# Edits to a nanobody against a DUF2004 domain-containing protein

The target, a DUF2004 domain-containing protein from Clostridiaceae, or possibly one domain of it: MLDKNTIIQNLQNEGLDEIDEIEYDDEDVIVLNFFYTFDETELDAARQFANDNAEEEKTEDEWYEECFLPYLTDMAADNIKDIVDEIGEKFDLEGEFILYEMDRDYHDQCECILVLTKKGKDVDIEQILEEIEQ

The starting nanobody, numbered sequentially rather than by an antibody scheme: EVQLVESGGGLVQPGRSLTLSCAASGSTTSLYLMGWYRQAPGKQRELVAAIDGSSTDYADSVKGRFTISRDNAKNSIYLQMNSLRPEDTALYYCARIRLPLRRADYWGQGTQVTVSS

A model of the two together, with the target as the first chain:
């Protein structure tokens, strides 16, 4: 029998922050909200990527919106996917997640919703989110 | 953990203006989505204004009169309240809001606004 507290502790140990369970009326489904926090190395990598890939005449807005923020979003998504895959193997679960938007003033963290389900359960994260938001 | 401290409340006459301030302090993970709520005596707490990065949203009852804004350098948000009415009388709270439910998880203690002749 899987313990939600154990799953959350494993996610915390992987570096995911402020993990909160959102109540959902299905015992085979766990809905979590958390933040992925970028460290300074990751932020510096995003800055270097944006500096290297911004066109010569690119505005400050284009530097952030076309290079810096997309790089951070992609890096967070890749790392979260790896963590979710590891948790899924350990606990015999499947996971789907979405990332919420960042902007130039608030990009130290990325907010995420993760849905974990027992393997073989047919769920739709978009439908679950719609039910939660109603 | 974040601490939110509201200020700027007071007693004002109808038609006057007031600016509320909310200073955030402490170690916080995100102030991306913040809001002002209010609670009048005997009523439920209601969202008045929200700021979502650079985007803003307002309750219908305050649109055109209230403006939420942010100063990232001071880690603060503000509520400019113009053309105040007696029905704006309430305890005003600053809050951090989490997605997807848009539910506040950190609250200030509130600042009282009283609009009376």

Every structure and outcome here is a computer prediction, not a laboratory measurement.

1. We begin with two nanobody edits, T to S at position 29 in CDR1 and L to W at position 99 in CDR3. The candidate scores about level with the starting design, which remains our template, the best design so far. S29 trades a hydrogen bond to target E18 for contact with target D108. W99 keeps the backbone hydrogen bonds to target N33 and E111, and its packing spreads from target Y100 to E111 and I113, with no net gain for the pair.

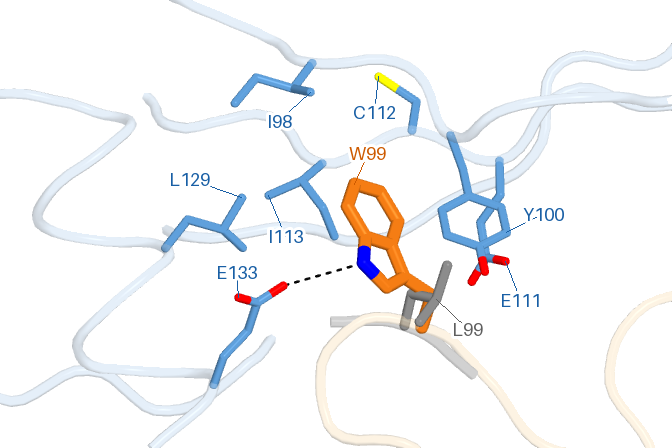
L to W at position 99 near target Y100, E111 and I113, with the old side chain gray, the new one orange and target residues blue. Throughout, dashed lines are the polar contacts of just the one model drawn; only those that persist from model to model count as bonds in the text.

2. T to R at position 29 also scores on a par with the template. Where threonine hydrogen-bonds to target E18, arginine makes salt bridges with target D17 and E18, bonds to T37 and touches Q109. Binder Y32 loses contact with target M102. The new bonds look attractive, but they don't earn the edit a place.

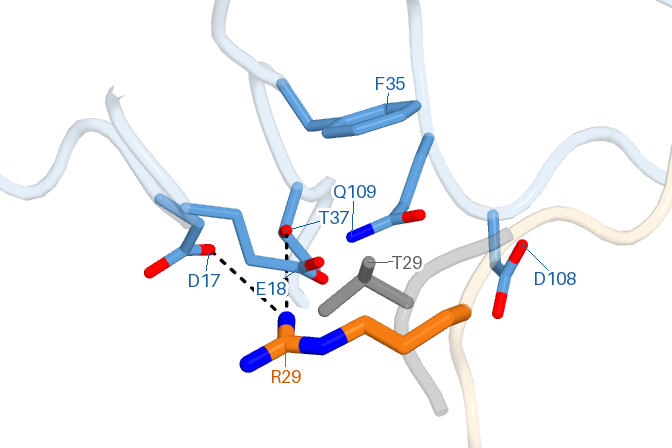
T to R at position 29, with target D17, E18, T37 and Q109.

3. Pairing L to R at position 31 in CDR1 with R to T at position 98 in CDR3 gives a candidate that scores below the template. In the template, L31 rests against target Y106, while R98 hydrogen-bonds to the backbone of target E18 and N33 and to the N33 side chain. The candidate cannot be placed reliably, and either edit could be responsible.

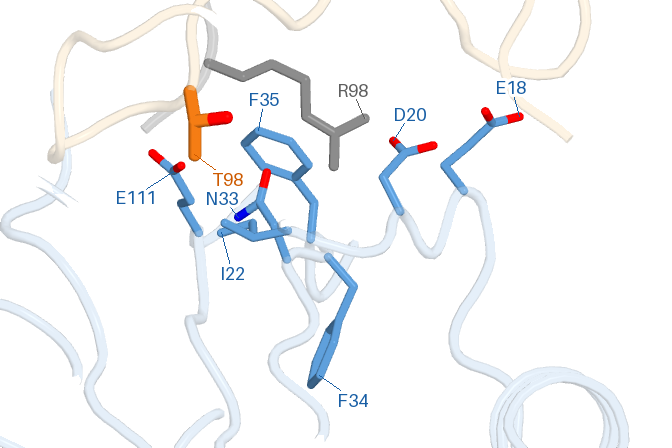
R to T at position 98, with target E18, N33 and F35.

4. With S to N at position 30 in CDR1 and L to F at position 101 in CDR3, the candidate scores far above the template and replaces it. N30 still touches target F35 but lacks serine's backbone hydrogen bond to target Q109. F101 keeps leucine's contacts with target I22 and I132 and reaches the helical residues L129 and E133. Nearby, binder P100 and R103 gain contacts, while binder L31, Y32 and N72 lose some. The ring plausibly fills a mostly hydrophobic patch better, though we cannot separate the two edits.

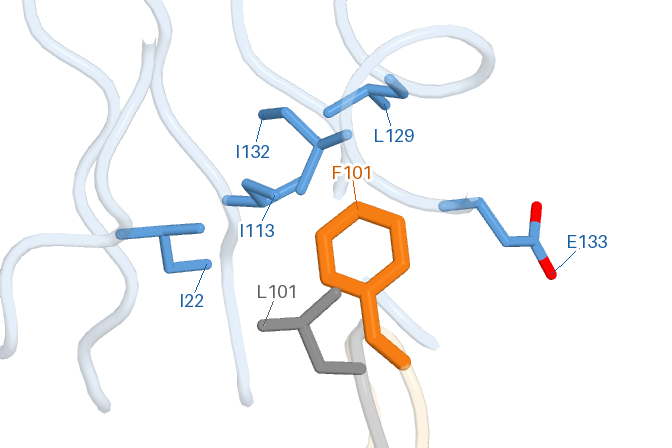
L to F at position 101, with target I22, L129, I132 and E133.

5. F to Y at position 101 scores far below the new template. Phenylalanine lies among target I22, L129, I132 and E133, whereas the tyrosine candidate has no dependable predicted position. The only difference is a hydroxyl, which may be too polar or too bulky for this spot.

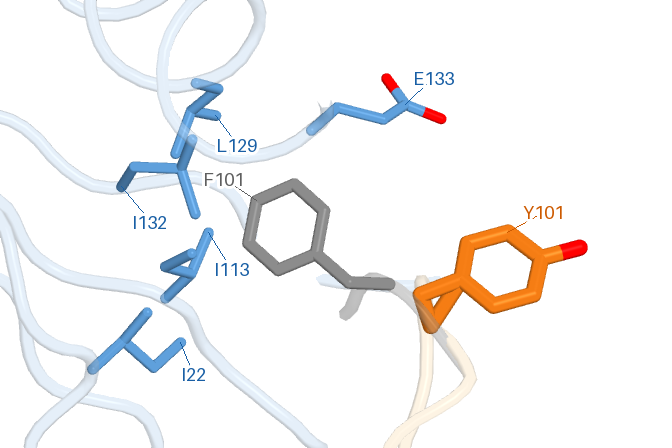
F to Y at position 101, overlaid on the template's pose, with target I22, L129 and I132.

6. Next come R to T at position 96 and L to I at position 99, both in CDR3, and together they score far below the template. There, R96 makes a salt bridge with target E18, and L99 lies against target Y100 and E111, bonding to E111 through its backbone. The new arrangement is uncertain. Losing the charge might hurt, as might branching so close to that backbone bond.

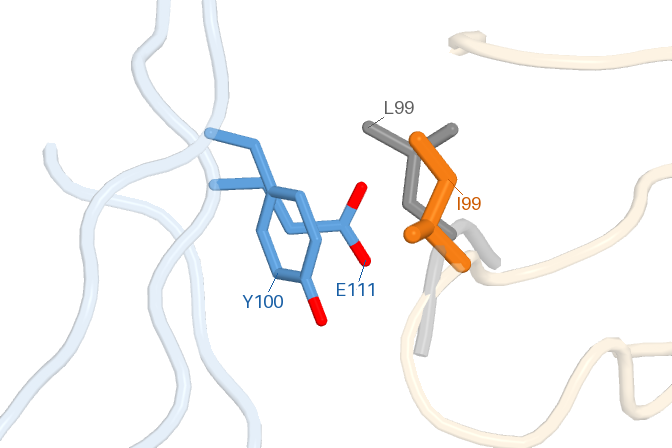
L to I at position 99, overlaid on the template's pose, with target Y100 and E111.

7. A candidate carrying L to F at position 31 and F to V at position 101 scores below the template. F31 settles against target Y106, which leucine only grazes, but V101 retains just target I132 of the ring's partners. The nanobody shifts, binder R70 loses its hydrogen bond to target Y106, and binder P100 leaves target N33 and Y100. Valine may be too small, though both edits could contribute.

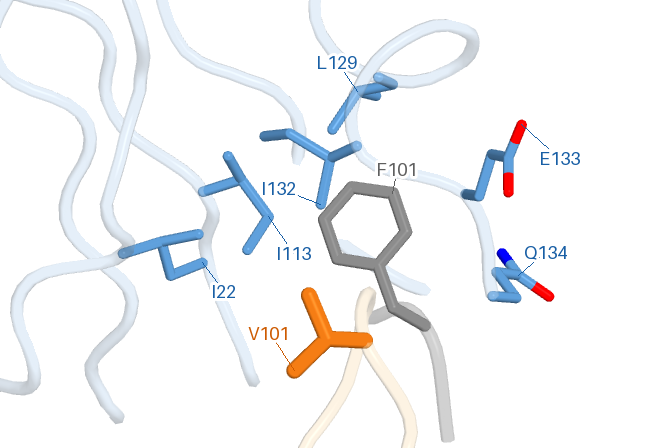
F to V at position 101, with target I22, L129, I132 and E133.

8. P to F at position 100 in CDR3 scores about the same as the template, so proline stays. Proline touches target N33, Y100, E111 and I113. Phenylalanine touches target I22, N33, I113 and L129, and its backbone bonds to E111. Binder R98 gains packing, but binder F101 loses target I22 and L129, suggesting that the neighboring rings compete for one surface.

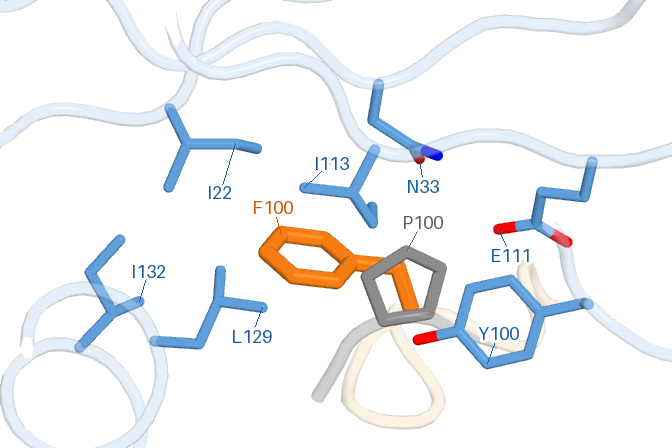
P to F at position 100, with target I22, N33, I113 and L129.

9. Y to V at the nanobody's own position 106, in CDR3, scores level with the template and is not kept. Tyrosine only brushes target E18, and valine makes no consistent contact, so there is probably little to lose.

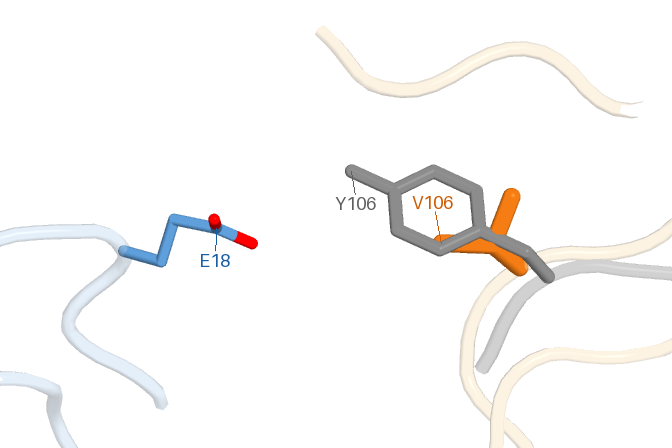
Y to V at binder position 106, with target E18.

10. With F to M at position 101, the candidate scores far below the template. The ring's contacts with target I22 and the helix give way to a prediction too uncertain to read. Methionine is hydrophobic but flexible, so shape seems to matter here as well as greasiness.

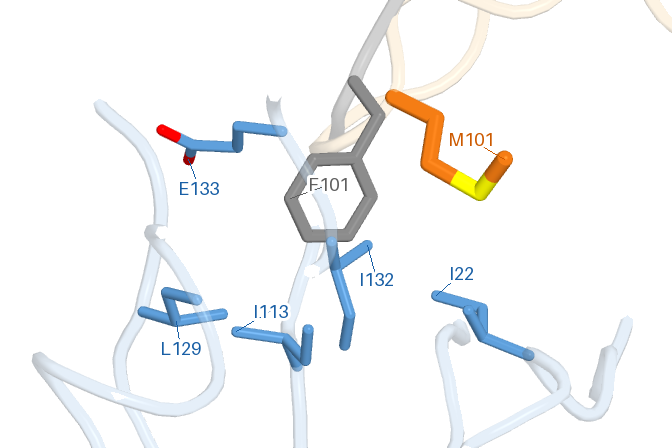
F to M at position 101, with target I22, I113, L129 and I132.

11. R to K at position 98 scores far below the template. Arginine's hydrogen bonds tie it to target E18 and N33, while the lysine candidate finds no convincing placement. Since the positive charge is preserved, the likely requirement is arginine's flat guanidinium group, which can serve several acceptors at once.

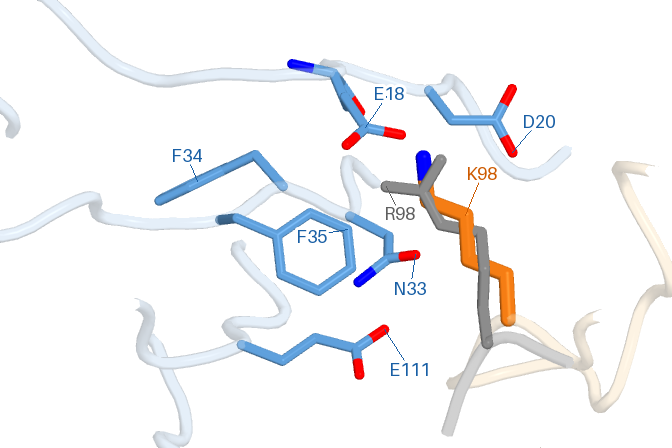
R to K at position 98, overlaid on the template's pose, with target E18 and N33.

12. Combine Y to W at position 32 in CDR1 with R to Y at position 98, and the result scores far below the template. In the template, Y32 leans on target D103 and Y106, and R98 bonds to target E18 and N33. We have no trustworthy new contacts. The loss of R98 could suffice, which leaves tryptophan's effect unknown.

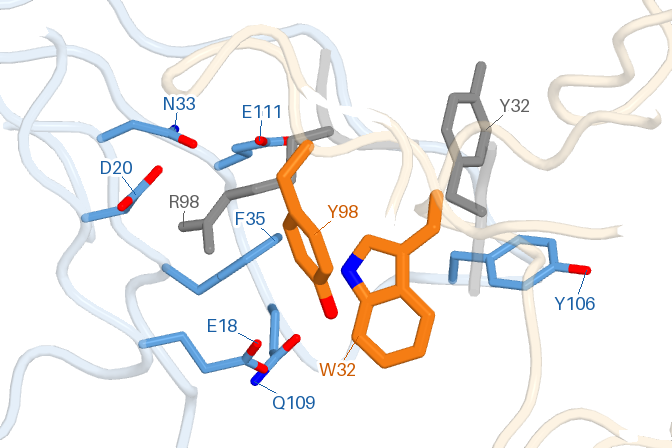
Y to W at position 32 and R to Y at position 98, overlaid on the template's pose, with target E18, N33 and Y106.

13. R to H at position 98 likewise scores far below the template, with no reliable complex to inspect. Histidine can form hydrogen bonds, but it is shorter and mostly neutral, and probably cannot bridge target E18 and N33 as arginine does.

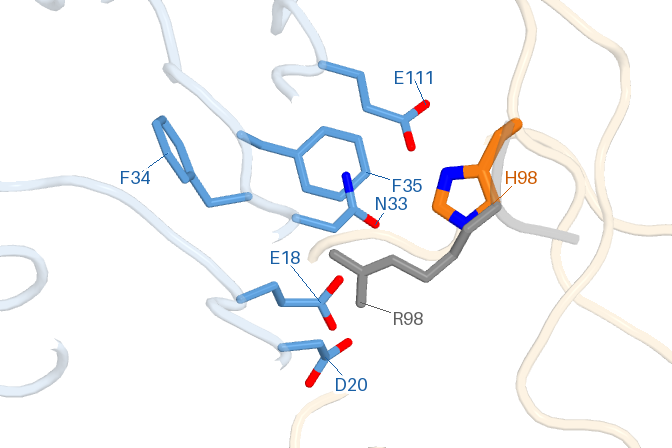
R to H at position 98, with target E18, N33 and F35.

14. The candidate with R to L at position 103 in CDR3 scores far below the template. Arginine makes a salt bridge with target D20, hydrogen-bonds to target N33 and lies along target I22. Where leucine would sit is unclear, but its side chain can supply neither polar interaction, which likely explains the drop.

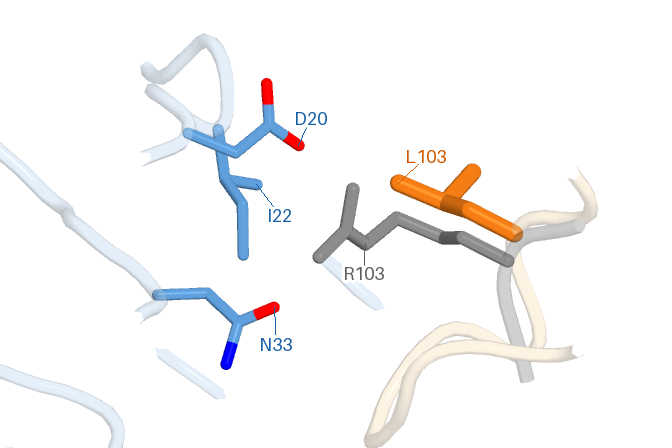
R to L at position 103, overlaid on the template's pose, with target D20, I22 and N33.

15. P to T at position 100 scores above the template and is carried forward. Like proline, threonine touches target N33 and Y100, but it also hydrogen-bonds to both and to target E111, with a backbone bond to E111 as well. Binder R98 gains packing against target N33 and F35, and binder Y106 bonds to target E18. A hydroxyl and a free backbone NH, both absent from proline, appear to suit these polar neighbors.

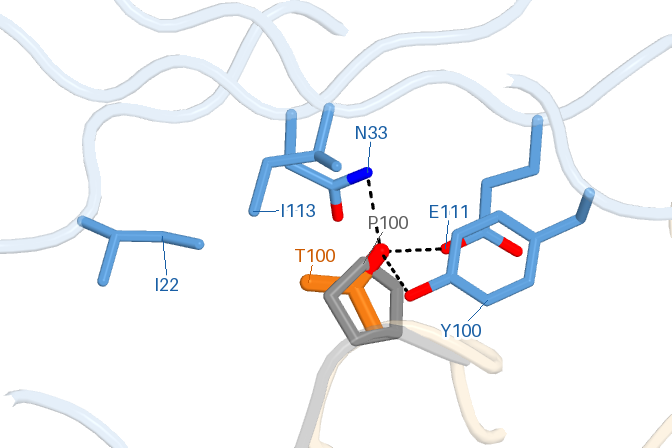
P to T at position 100, with target N33, Y100 and E111.

16. Y to R at position 32 scores above the updated template and is kept. Arginine preserves tyrosine's packing against target D103 and Y106 and adds a hydrogen bond to the backbone of target E101, while binder Y106 loses its bond to target E18. The added bond, and perhaps a positive charge beside an acidic loop, may account for the gain.

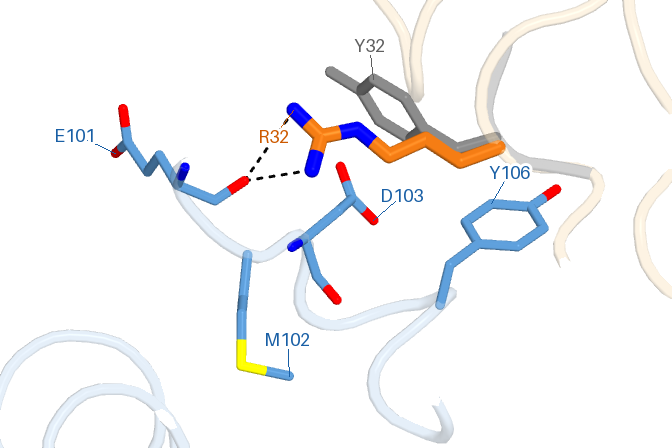
Y to R at position 32, with target E101, M102, D103 and Y106.

The best design carries N30, R32, T100 and F101, scores far above the start, and has a confidently predicted interface: EVQLVESGGGLVQPGRSLTLSCAASGSTTNLRLMGWYRQAPGKQRELVAAIDGSSTDYADSVKGRFTISRDNAKNSIYLQMNSLRPEDTALYYCARIRLTFRRADYWGQGTQVTVSS

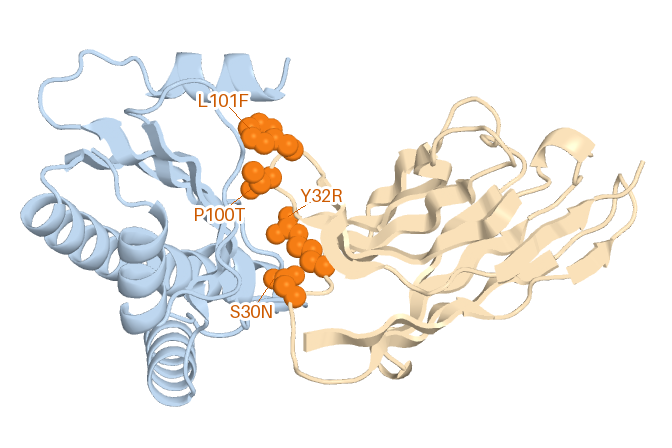
The whole final complex, with the target pale blue, the nanobody pale orange and side chains that differ from the start as orange spheres.

So what does this target want from a binder? The predictions favor an interface carried mainly by CDR3. They favor arginine at binder position 98, bonding to target E18 and N33, and at 103, pairing with target D20. At binder position 101 they prefer phenylalanine, which in the final design sits against target I22, I113, I132 and E133. Next door, at binder position 100, they favor threonine, small and able to hydrogen-bond to target N33, Y100 and E111. Binder R96 and L99 look worth keeping, though neither is tested alone. In CDR1, the predictions prefer arginine at 32, reaching the target's backbone, while the separate value of N30 is unresolved.

The predictions argue against lysine or histidine at binder position 98, leucine at 103, and tyrosine, methionine or probably valine at 101. Extra charge at 29 or aromatic bulk at 100 brings no computed benefit. What they seem to reward is a precise match of shape and hydrogen bonding, for which even a close chemical relative can be a poor substitute.